# Side-chain preferences at a nanobody interface with PqqD

The starting design is a 126-residue nanobody that sits against coenzyme PQQ synthesis protein D (PqqD) mainly through its CDR2 and CDR3 loops. All structures and binding outcomes here are computed predictions, with no experimental measurement behind them. Residues are numbered sequentially along each chain, without an antibody numbering scheme.

Target sequence: MTVKLRKGIAVTTTEYGGVLLDEKDGSYWQLNDTSIIVVETLAAGQTPEAAVERIVAEFDVERAEAEADVAQLTQQLVEAKILRP

Starting design: EVQLVESGGGLVQPGGSLRLSCAASGRTFSISIMAWYRQAPGKGRELVAGIIINIGTGYADSVKGRFTISRDNAKNTLYLQMNSLRPEDTAVYYCAAIDLSDDSGDPSNEDNYQYWGQGTLVTVSS

Predicted complex (target, then binder):
Amino acid sequence: MTVKLRKGIAVTTTEYGGVLLDEKDGSYWQLNDTSIIVVETLAAGQTPEAAVERIVAEFDVERAEAEADVAQLTQQLVEAKILRP
Amino acid sequence: EVQLVESGGGLVQPGGSLRLSCAASGRTFSISIMAWYRQAPGKGRELVAGIIINIGTGYADSVKGRFTISRDNAKNTLYLQMNSLRPEDTAVYYCAAIDLSDDSGDPSNEDNYQYWGQGTLVTVSS
């Protein structure tokens, strides 16, 4: 499955973590650590498996847990219109 | 249907703090985004803070660093901790929610919110 950022959303990393900027109204959204990995990975055209590998490599979590989290986060990001198929 | 009931508003001095609560009841299992909006006298409603459940939180620039949004998943309750309050924070504060079954999820667009509470008044005055 290939997803992209919705038009008008910019993602950047700050000293406080990943931030979405909605360029339409200037609101700021702080993503949790795993959500930013998912967003960055999928927006770059990579696979959910690549996001799982990053999460397992960077956090002390079981692979099966990371797989479930990535699947759930991806669905939620699409539903919230942050990512689009 | 989902019902949202705000509480915790009141009169507070500048520099003070308040914590607002929003109890959600009804068919809440599909709620994906919750937010606080506020409306000052003579002004339109504006986003204060929002939660995209399991993903992150957002804030209007005017309240960043002073307000904290949080949610108790077990109680389906949304909170807004308001610190360092200023007279310009005086407004009716509304809780709002987006059901994921709607095809619009942009949390900063008030027109996407299907459920709204009745509001709770916050007055910041010396």
């Amino acid at each position: 499955m290939t997803v992209k950022l919705r038009k008008g959303i910019a993602v950047t990393t700050t000293e406080y973590g990943g931030v979405l900027l909605d360029e339409k109204d200037g609101s700021y959204w702080q993503l949790n650590d795993t959500s930013i990995i998912v967003v960055e990975t999928l927006a770059a055209g990579q696979t959910p498996e690549a996001a799982v590998e990053r999460i397992v490599a960077e956090f002390d979590v079981e692979r099966a847990e990371a797989e479930a989290d990535v699947a759930q986060l991806t669905q939620q990001l699409v539903e919230a219109k942050i990512l689009r198929p | 249907e989902v019902q949202l009931v705000e509480s915790g508003g009141g009169l507070v001095q500048p520099g003070g703090s308040l914590r607002l609560s929003c109890a959600a009841s009804g068919r809440t299992f599909s709620i994906s985004i919750m937010a606080w909006y506020r409306q000052a006298p003579g002004k339109g409603r504006e986003l204060v803070a929002g939660i995209i459940i399991n993903i992150g939180t957002g804030y209007a620039d005017s309240v960043k660093g002073r307000f904290t949004i949080s949610r108790d998943n077990a109680k389906n309750t949304l909170y807004l901790q308001m610190n360092s309050l200023r007279p310009e924070d005086t407004a009716v504060y509304y809780c709002a929610a987006i059901d994921l079954s709607d095809d619009s999820g942009d949390p900063s667009n008030e027109d996407n919110y299907q459920y709204w509470g009745q509001g709770t008044l916050v007055t910041v005055s010396s």

In CDR2, Ile55, Thr57 and Tyr59 pair their backbones with target Asn32, Gln30 and Tyr28, and Ile55 also rests against the target's helices. Binder Ile52 and Pro107 lie against target Trp29. In CDR3, Asp106 forms a salt bridge with target Arg6, and Ser108 hydrogen-bonds to target Asp25.

## CDR3 and the neighbouring loops

With glycine in place of Asp103 and asparagine in place of Gly105, the design scores below the start. Both original residues only graze the target around Lys81. The variant has no reliable pose, so its contacts cannot explain the loss.

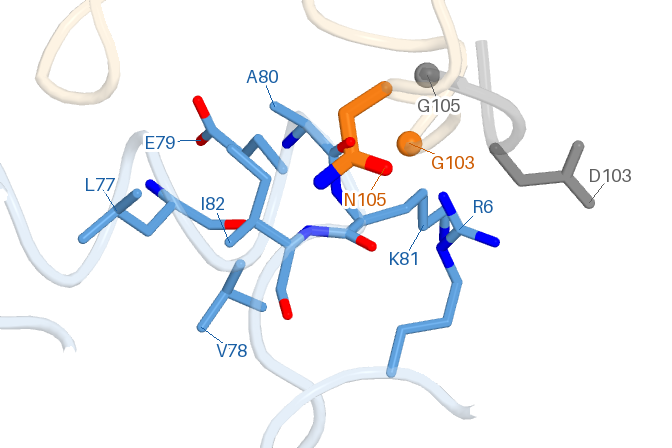
Gly103 and Asn105 (orange, old residues gray) are laid onto the earlier pose near target Glu79, Ala80 and Lys81 (blue). In every panel, a dashed line is a polar contact in that particular model; the description keeps to bonds found in a majority of the models.

Phenylalanine in place of Ile33 and isoleucine in place of Gly105 also rank lower than the start. Both positions lay at the edge of target Ala80. The added bulk may fit poorly, although the new complex is too uncertain to show this.

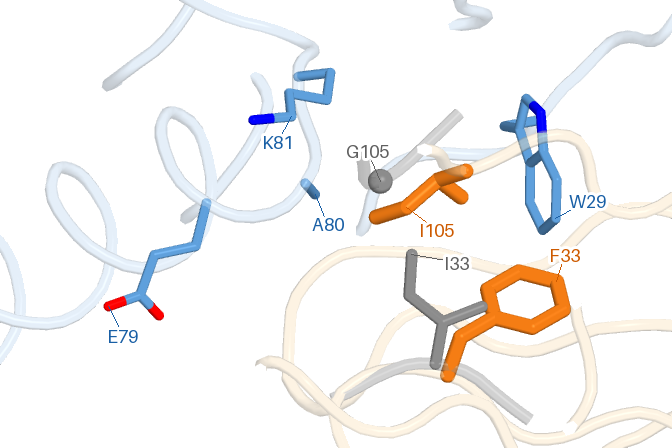
Phe33 and Ile105 appear with target Trp29 and Ala80.

Predicted binding is weaker than at the start with arginine in place of Gly105 and glycine in place of Ser108. Glycine lacks serine's hydroxyl, so losing the bond to target Asp25 may contribute. No dependable placement emerges for the arginine.

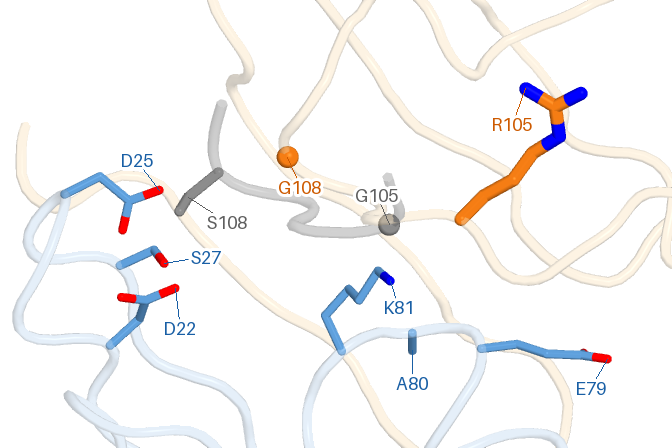
Arg105 and Gly108 are shown with target Asp25 and Glu79.

The calculation disfavors phenylalanine in place of Ile33 with lysine in place of Ile55, relative to the start. Ile55 lay against target Leu73 and Leu77, where a charge would probably be costly to bury. The pose is unresolved, and Phe33 may share responsibility.

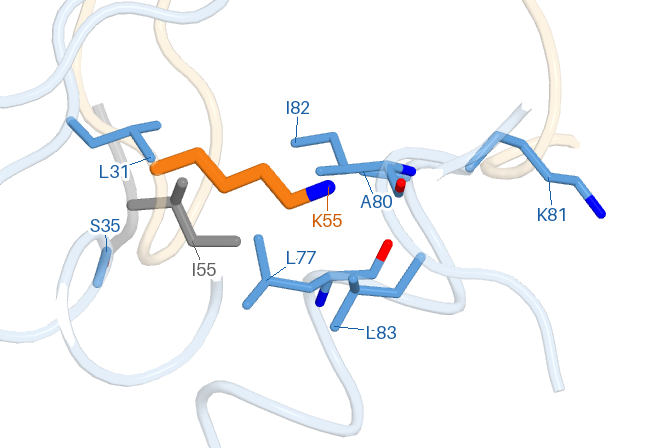
Lys55 is laid onto the earlier pose among target Leu31, Ser35 and Leu77.

A design with threonine in place of Gly105 and phenylalanine in place of Pro107 scores below the start. Proline both stiffens a loop and, here, meets target Trp29. Either role may be missed in this variant, which cannot be placed confidently.

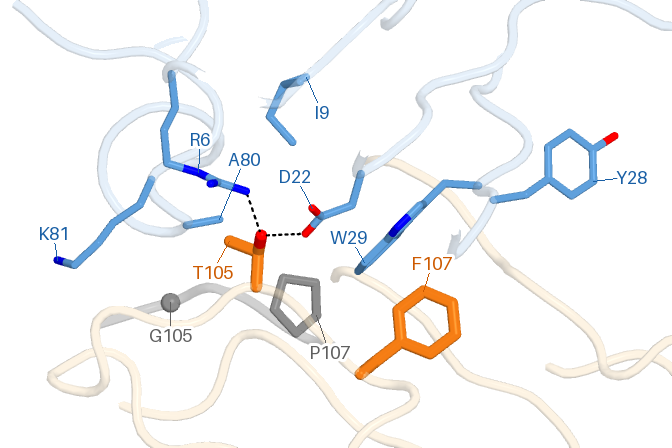
Thr105 and Phe107 appear with target Tyr28, Trp29 and Ala80.

Lysine in place of Leu100 with tyrosine in place of Asp103 ranks lower, leaving the start as the running best. The old side chains only brushed target Glu79 and Lys81. Lysine could in principle pair with that glutamate, but no reliable pose supports this.

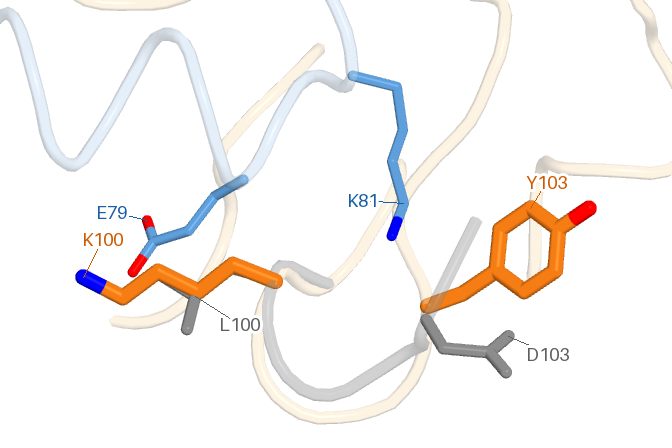
Lys100 and Tyr103 are laid onto the earlier pose beside target Glu79 and Lys81.

With leucine in place of both Ile52 and Gly105, predicted binding is far stronger than at the start. Leu52 keeps the contact with target Trp29 and adds Ile82. Where glycine hardly reached the target, Leu105 meets its Ile9 and Ile82 and makes a backbone hydrogen bond to Trp29. The pose shifts: binder Ile33 reaches target Trp29, binder Ile55 trades target Gln76 and Leu77 for Leu31, and binder Tyr59 loses its backbone pairing. Better coverage of a hydrophobic patch plausibly explains the gain, and both leucines are carried forward.

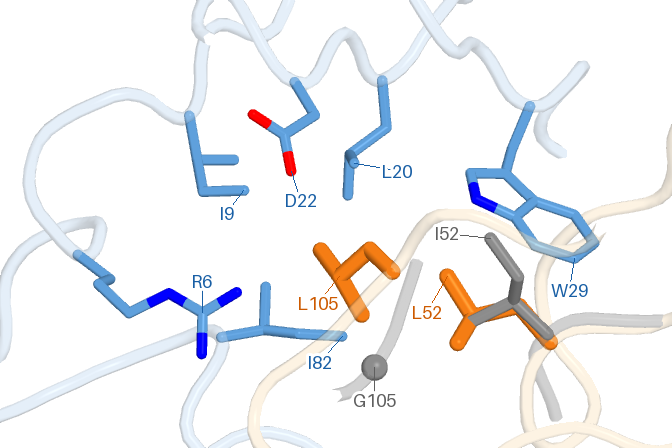
Leu52 and Leu105 are shown near target Ile9, Trp29 and Ile82, with the old binder laid onto the new pose.

## CDR2 and the target helices

Valine in place of Ile51 and arginine in place of Ile53 score above the running best, and both are kept. Position 51 still only grazes target Trp29. Ile53 lay against target Gln76 and Leu77, whereas arginine retains Gln76 and forms a salt bridge with Glu79, the likelier source of the gain. Binder Asn54 also engages target Gln76, although binder Leu52 and Ile55 give up some packing.

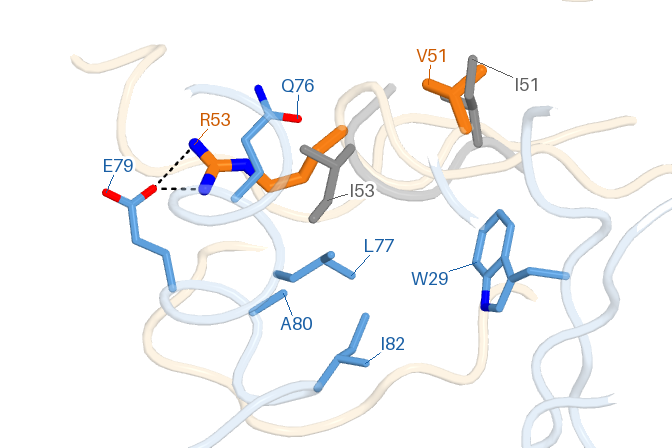
Val51 and Arg53 appear with target Trp29, Gln76 and Glu79.

Isoleucine in place of Gly50 with histidine in place of Asn54 ranks far lower. Gly50 lay just beside target Trp29, while Asn54 made backbone hydrogen bonds to target Asn32 and Gln76. Either larger residue might crowd the interface, but the pose is uncertain.

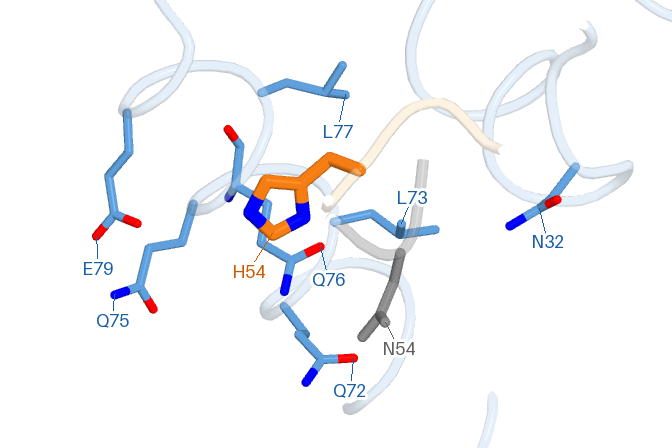
His54 is laid onto the earlier pose near target Asn32, Gln72 and Gln76.

Tyrosine in place of both Asn54 and Leu105 is strongly disfavored by the calculation. The original residues fitted against target Gln76 and Ile82, respectively. No convincing complex is predicted, perhaps because one or both sites lack room for a ring.

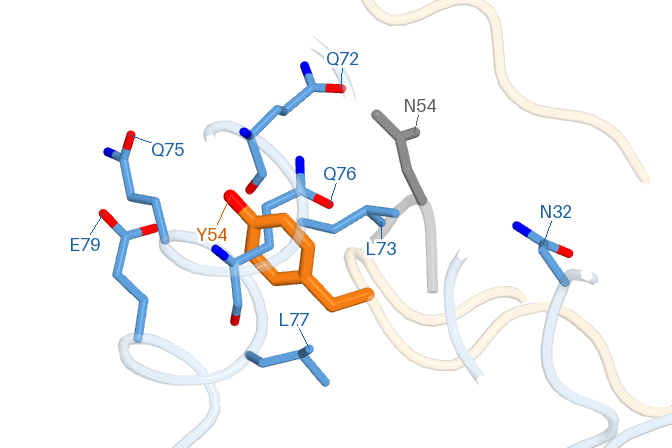
Tyr54 is laid onto the earlier pose near target Asn32, Leu73 and Gln76.

## The strand around target Trp29

With alanine in place of Gly58 and serine in place of Asp102, the design ranks higher and becomes the running best. Alanine's methyl group turns a glancing contact with target Trp29 into packing, while position 102 has no steady partner before or after. The methyl may therefore matter more, despite binder Leu100 losing its contacts with target Ala80 and Lys81.

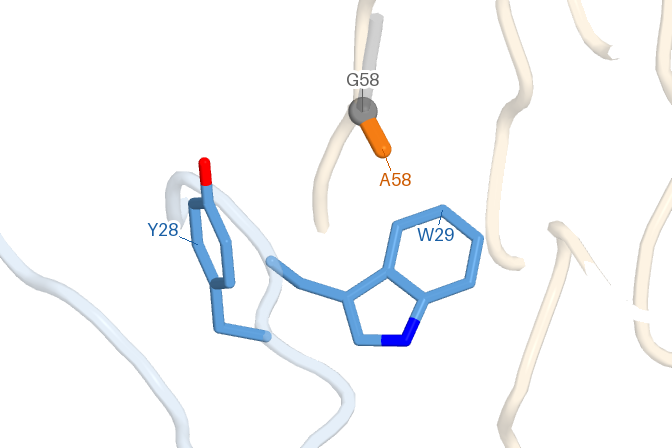
Ala58 is shown beside target Tyr28 and Trp29.

Predicted binding is far weaker with valine in place of Leu52 and asparagine in place of Pro107. Both new residues still meet target Trp29, and Asn107 adds a hydrogen bond to the backbone of target Tyr28. The contacts do not explain the drop, though reduced nonpolar surface or a looser loop might.

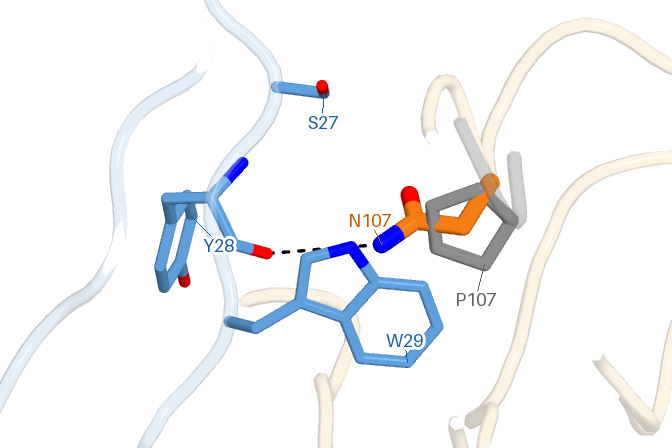
Asn107 appears with target Ser27, Tyr28 and Trp29.

Phenylalanine in place of Gly50 and asparagine in place of Asp106 score far below the running best. In that design Asp106 lies against target Asp25 and Ser27, so removing its charge might have eased repulsion. The variant has no trustworthy pose, and a ring crowding target Trp29 could outweigh any relief.

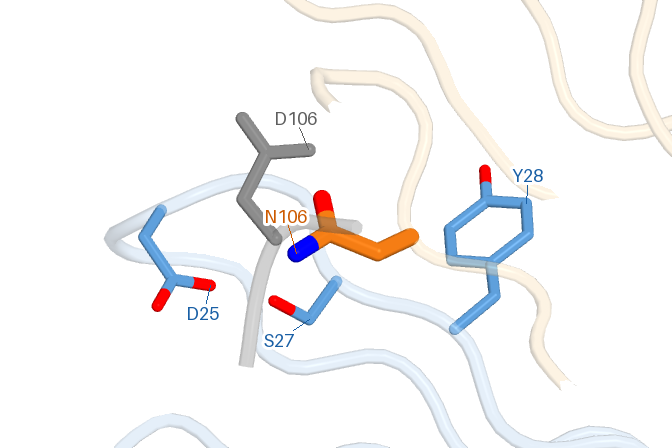
Asn106 is shown with target Asp25 and Ser27.

Alanine in place of Gly56 with isoleucine in place of Leu100 leaves the ranking about level, and neither is kept. Ala56 settles against target Trp29 and Leu31, which glycine only brushed, while position 100 stays against target Glu79. The added packing brings no evident net benefit.

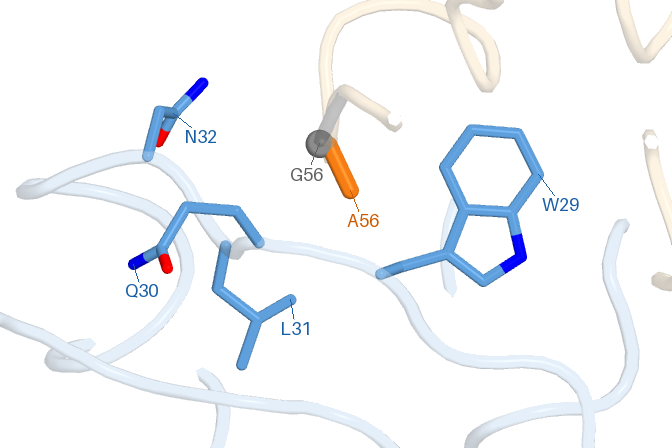
Ala56 appears beside target Trp29 and Leu31.

Isoleucine in place of Val51 with alanine in place of Gly56 scores about the same as the running best, which stands. Ala56 again meets target Trp29 and Leu31, and position 51 remains peripheral. Both sites seem to tolerate these small additions.

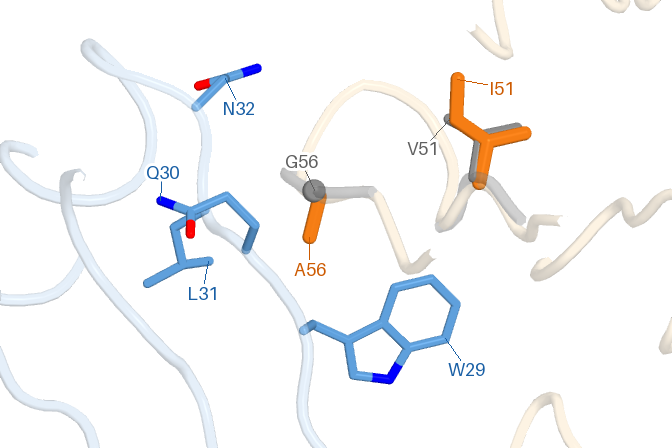
Ile51 and Ala56 are shown with target Trp29 through Asn32.

The calculation strongly disfavors isoleucine in place of Leu52 with serine in place of Leu105. The leucines covered target Trp29 and Ile82. Isoleucine branches closer to the backbone and serine is small and polar, so either could spoil that fit, though no firm pose confirms it.

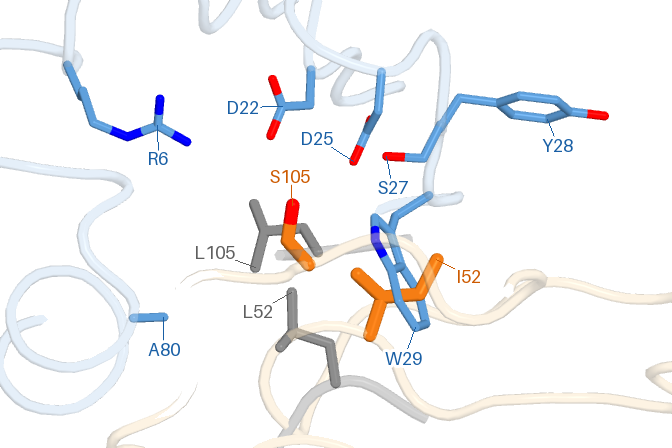
Ile52 and Ser105 are laid onto the earlier pose near target Ser27, Trp29 and Ala80.

## The helix end at target Glu79 and Ala80

Leucine in place of Ser32 and isoleucine in place of Val51 give stronger predicted binding, and both enter the running best. Serine had no steady contact, whereas Leu32 rests on the methyl-bearing target Ala80. Position 51 still hardly reaches target Trp29, making leucine the likelier contributor. Binder Ile55 also gains packing against target Ile82, and binder Ser104 a hydrogen bond to target Asp25.

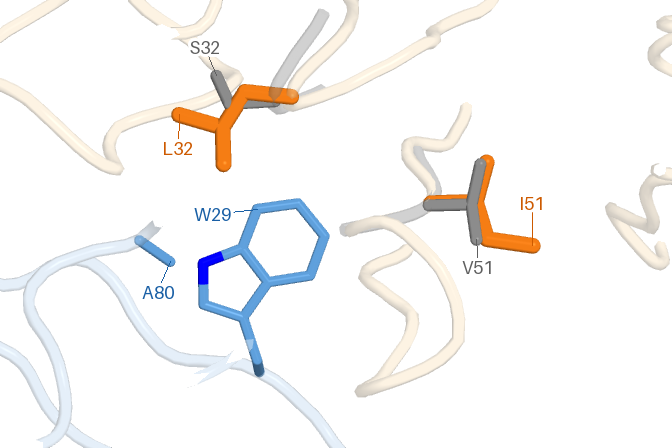
Leu32 and Ile51 appear with target Ala80 and Trp29.

With phenylalanine in place of Leu52 and glutamate in place of Arg53, the design ranks far lower. The salt bridge to target Glu79 gives way to neighbouring negative charges, a probable penalty. Phe52 adds contacts with target Ala80 and Ile82, but binder Ile55 loses the latter, so the ring may also carry a cost.

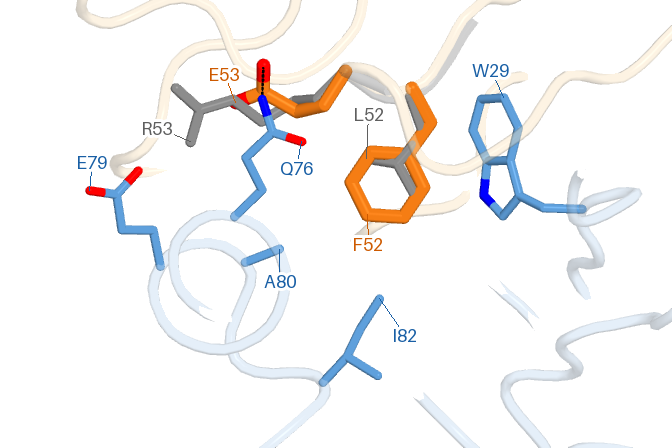
Phe52 and Glu53 are shown with target Trp29, Glu79 and Ile82.

Isoleucine in place of Leu32 and alanine in place of Gly50 score below the running best. Ile32 retains the contact with target Ala80, and Ala50 presses on target Trp29, which glycine only grazed. No lost contact explains the result, though position 50 may have little spare room.

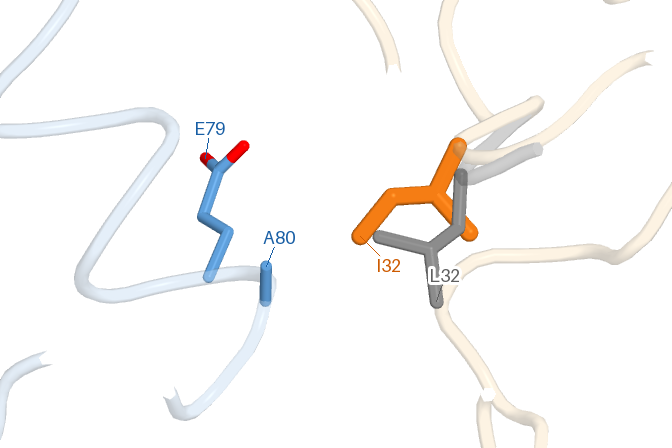
Ile32 appears beside target Glu79 and Ala80.

## The interface as a whole

The best design overall ranks far higher than the start and has a confidently predicted interface. It differs from the start at Leu32, Leu52, Arg53, Ala58, Ser102 and Leu105.

Final design: EVQLVESGGGLVQPGGSLRLSCAASGRTFSILIMAWYRQAPGKGRELVAGILRNIGTAYADSVKGRFTISRDNAKNTLYLQMNSLRPEDTAVYYCAAIDLSSDSLDPSNEDNYQYWGQGTLVTVSS

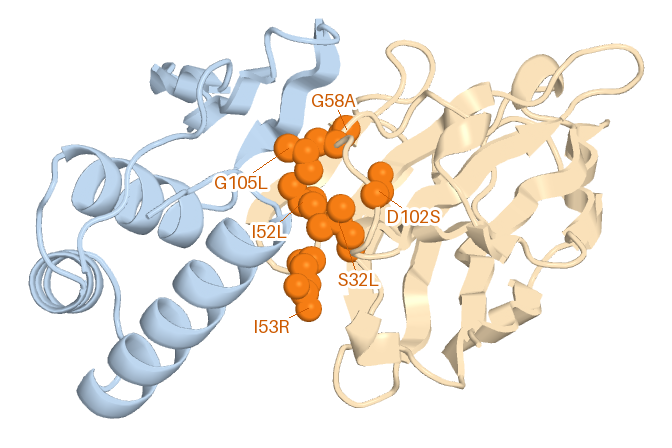
The final complex shows the target in pale blue and the binder in pale orange, with side chains that differ from the start as orange spheres.

The predictions favor a binder that surrounds target Trp29 with nonpolar side chains, here Ile33, Leu52, Ala58 and Pro107, and covers target Ile82 with Ile55 and Leu105. Binder Asn54, Ile55 and Thr57 anchor CDR2 through backbone hydrogen bonds. Along the helix, the calculation prefers a positive residue at binder position 53, facing target Glu79, and leucine at position 32, against target Ala80.

Designs are disfavored when they carry a side chain at binder position 50, a ring at 54, lysine at 55 or an acid at 53, or when they replace Leu52, Leu105 or Pro107. Because every substitution comes paired with another, these preferences remain inferences. Together they suggest that the predictions reward well-fitted aliphatic packing and complementary charge more than added bulk.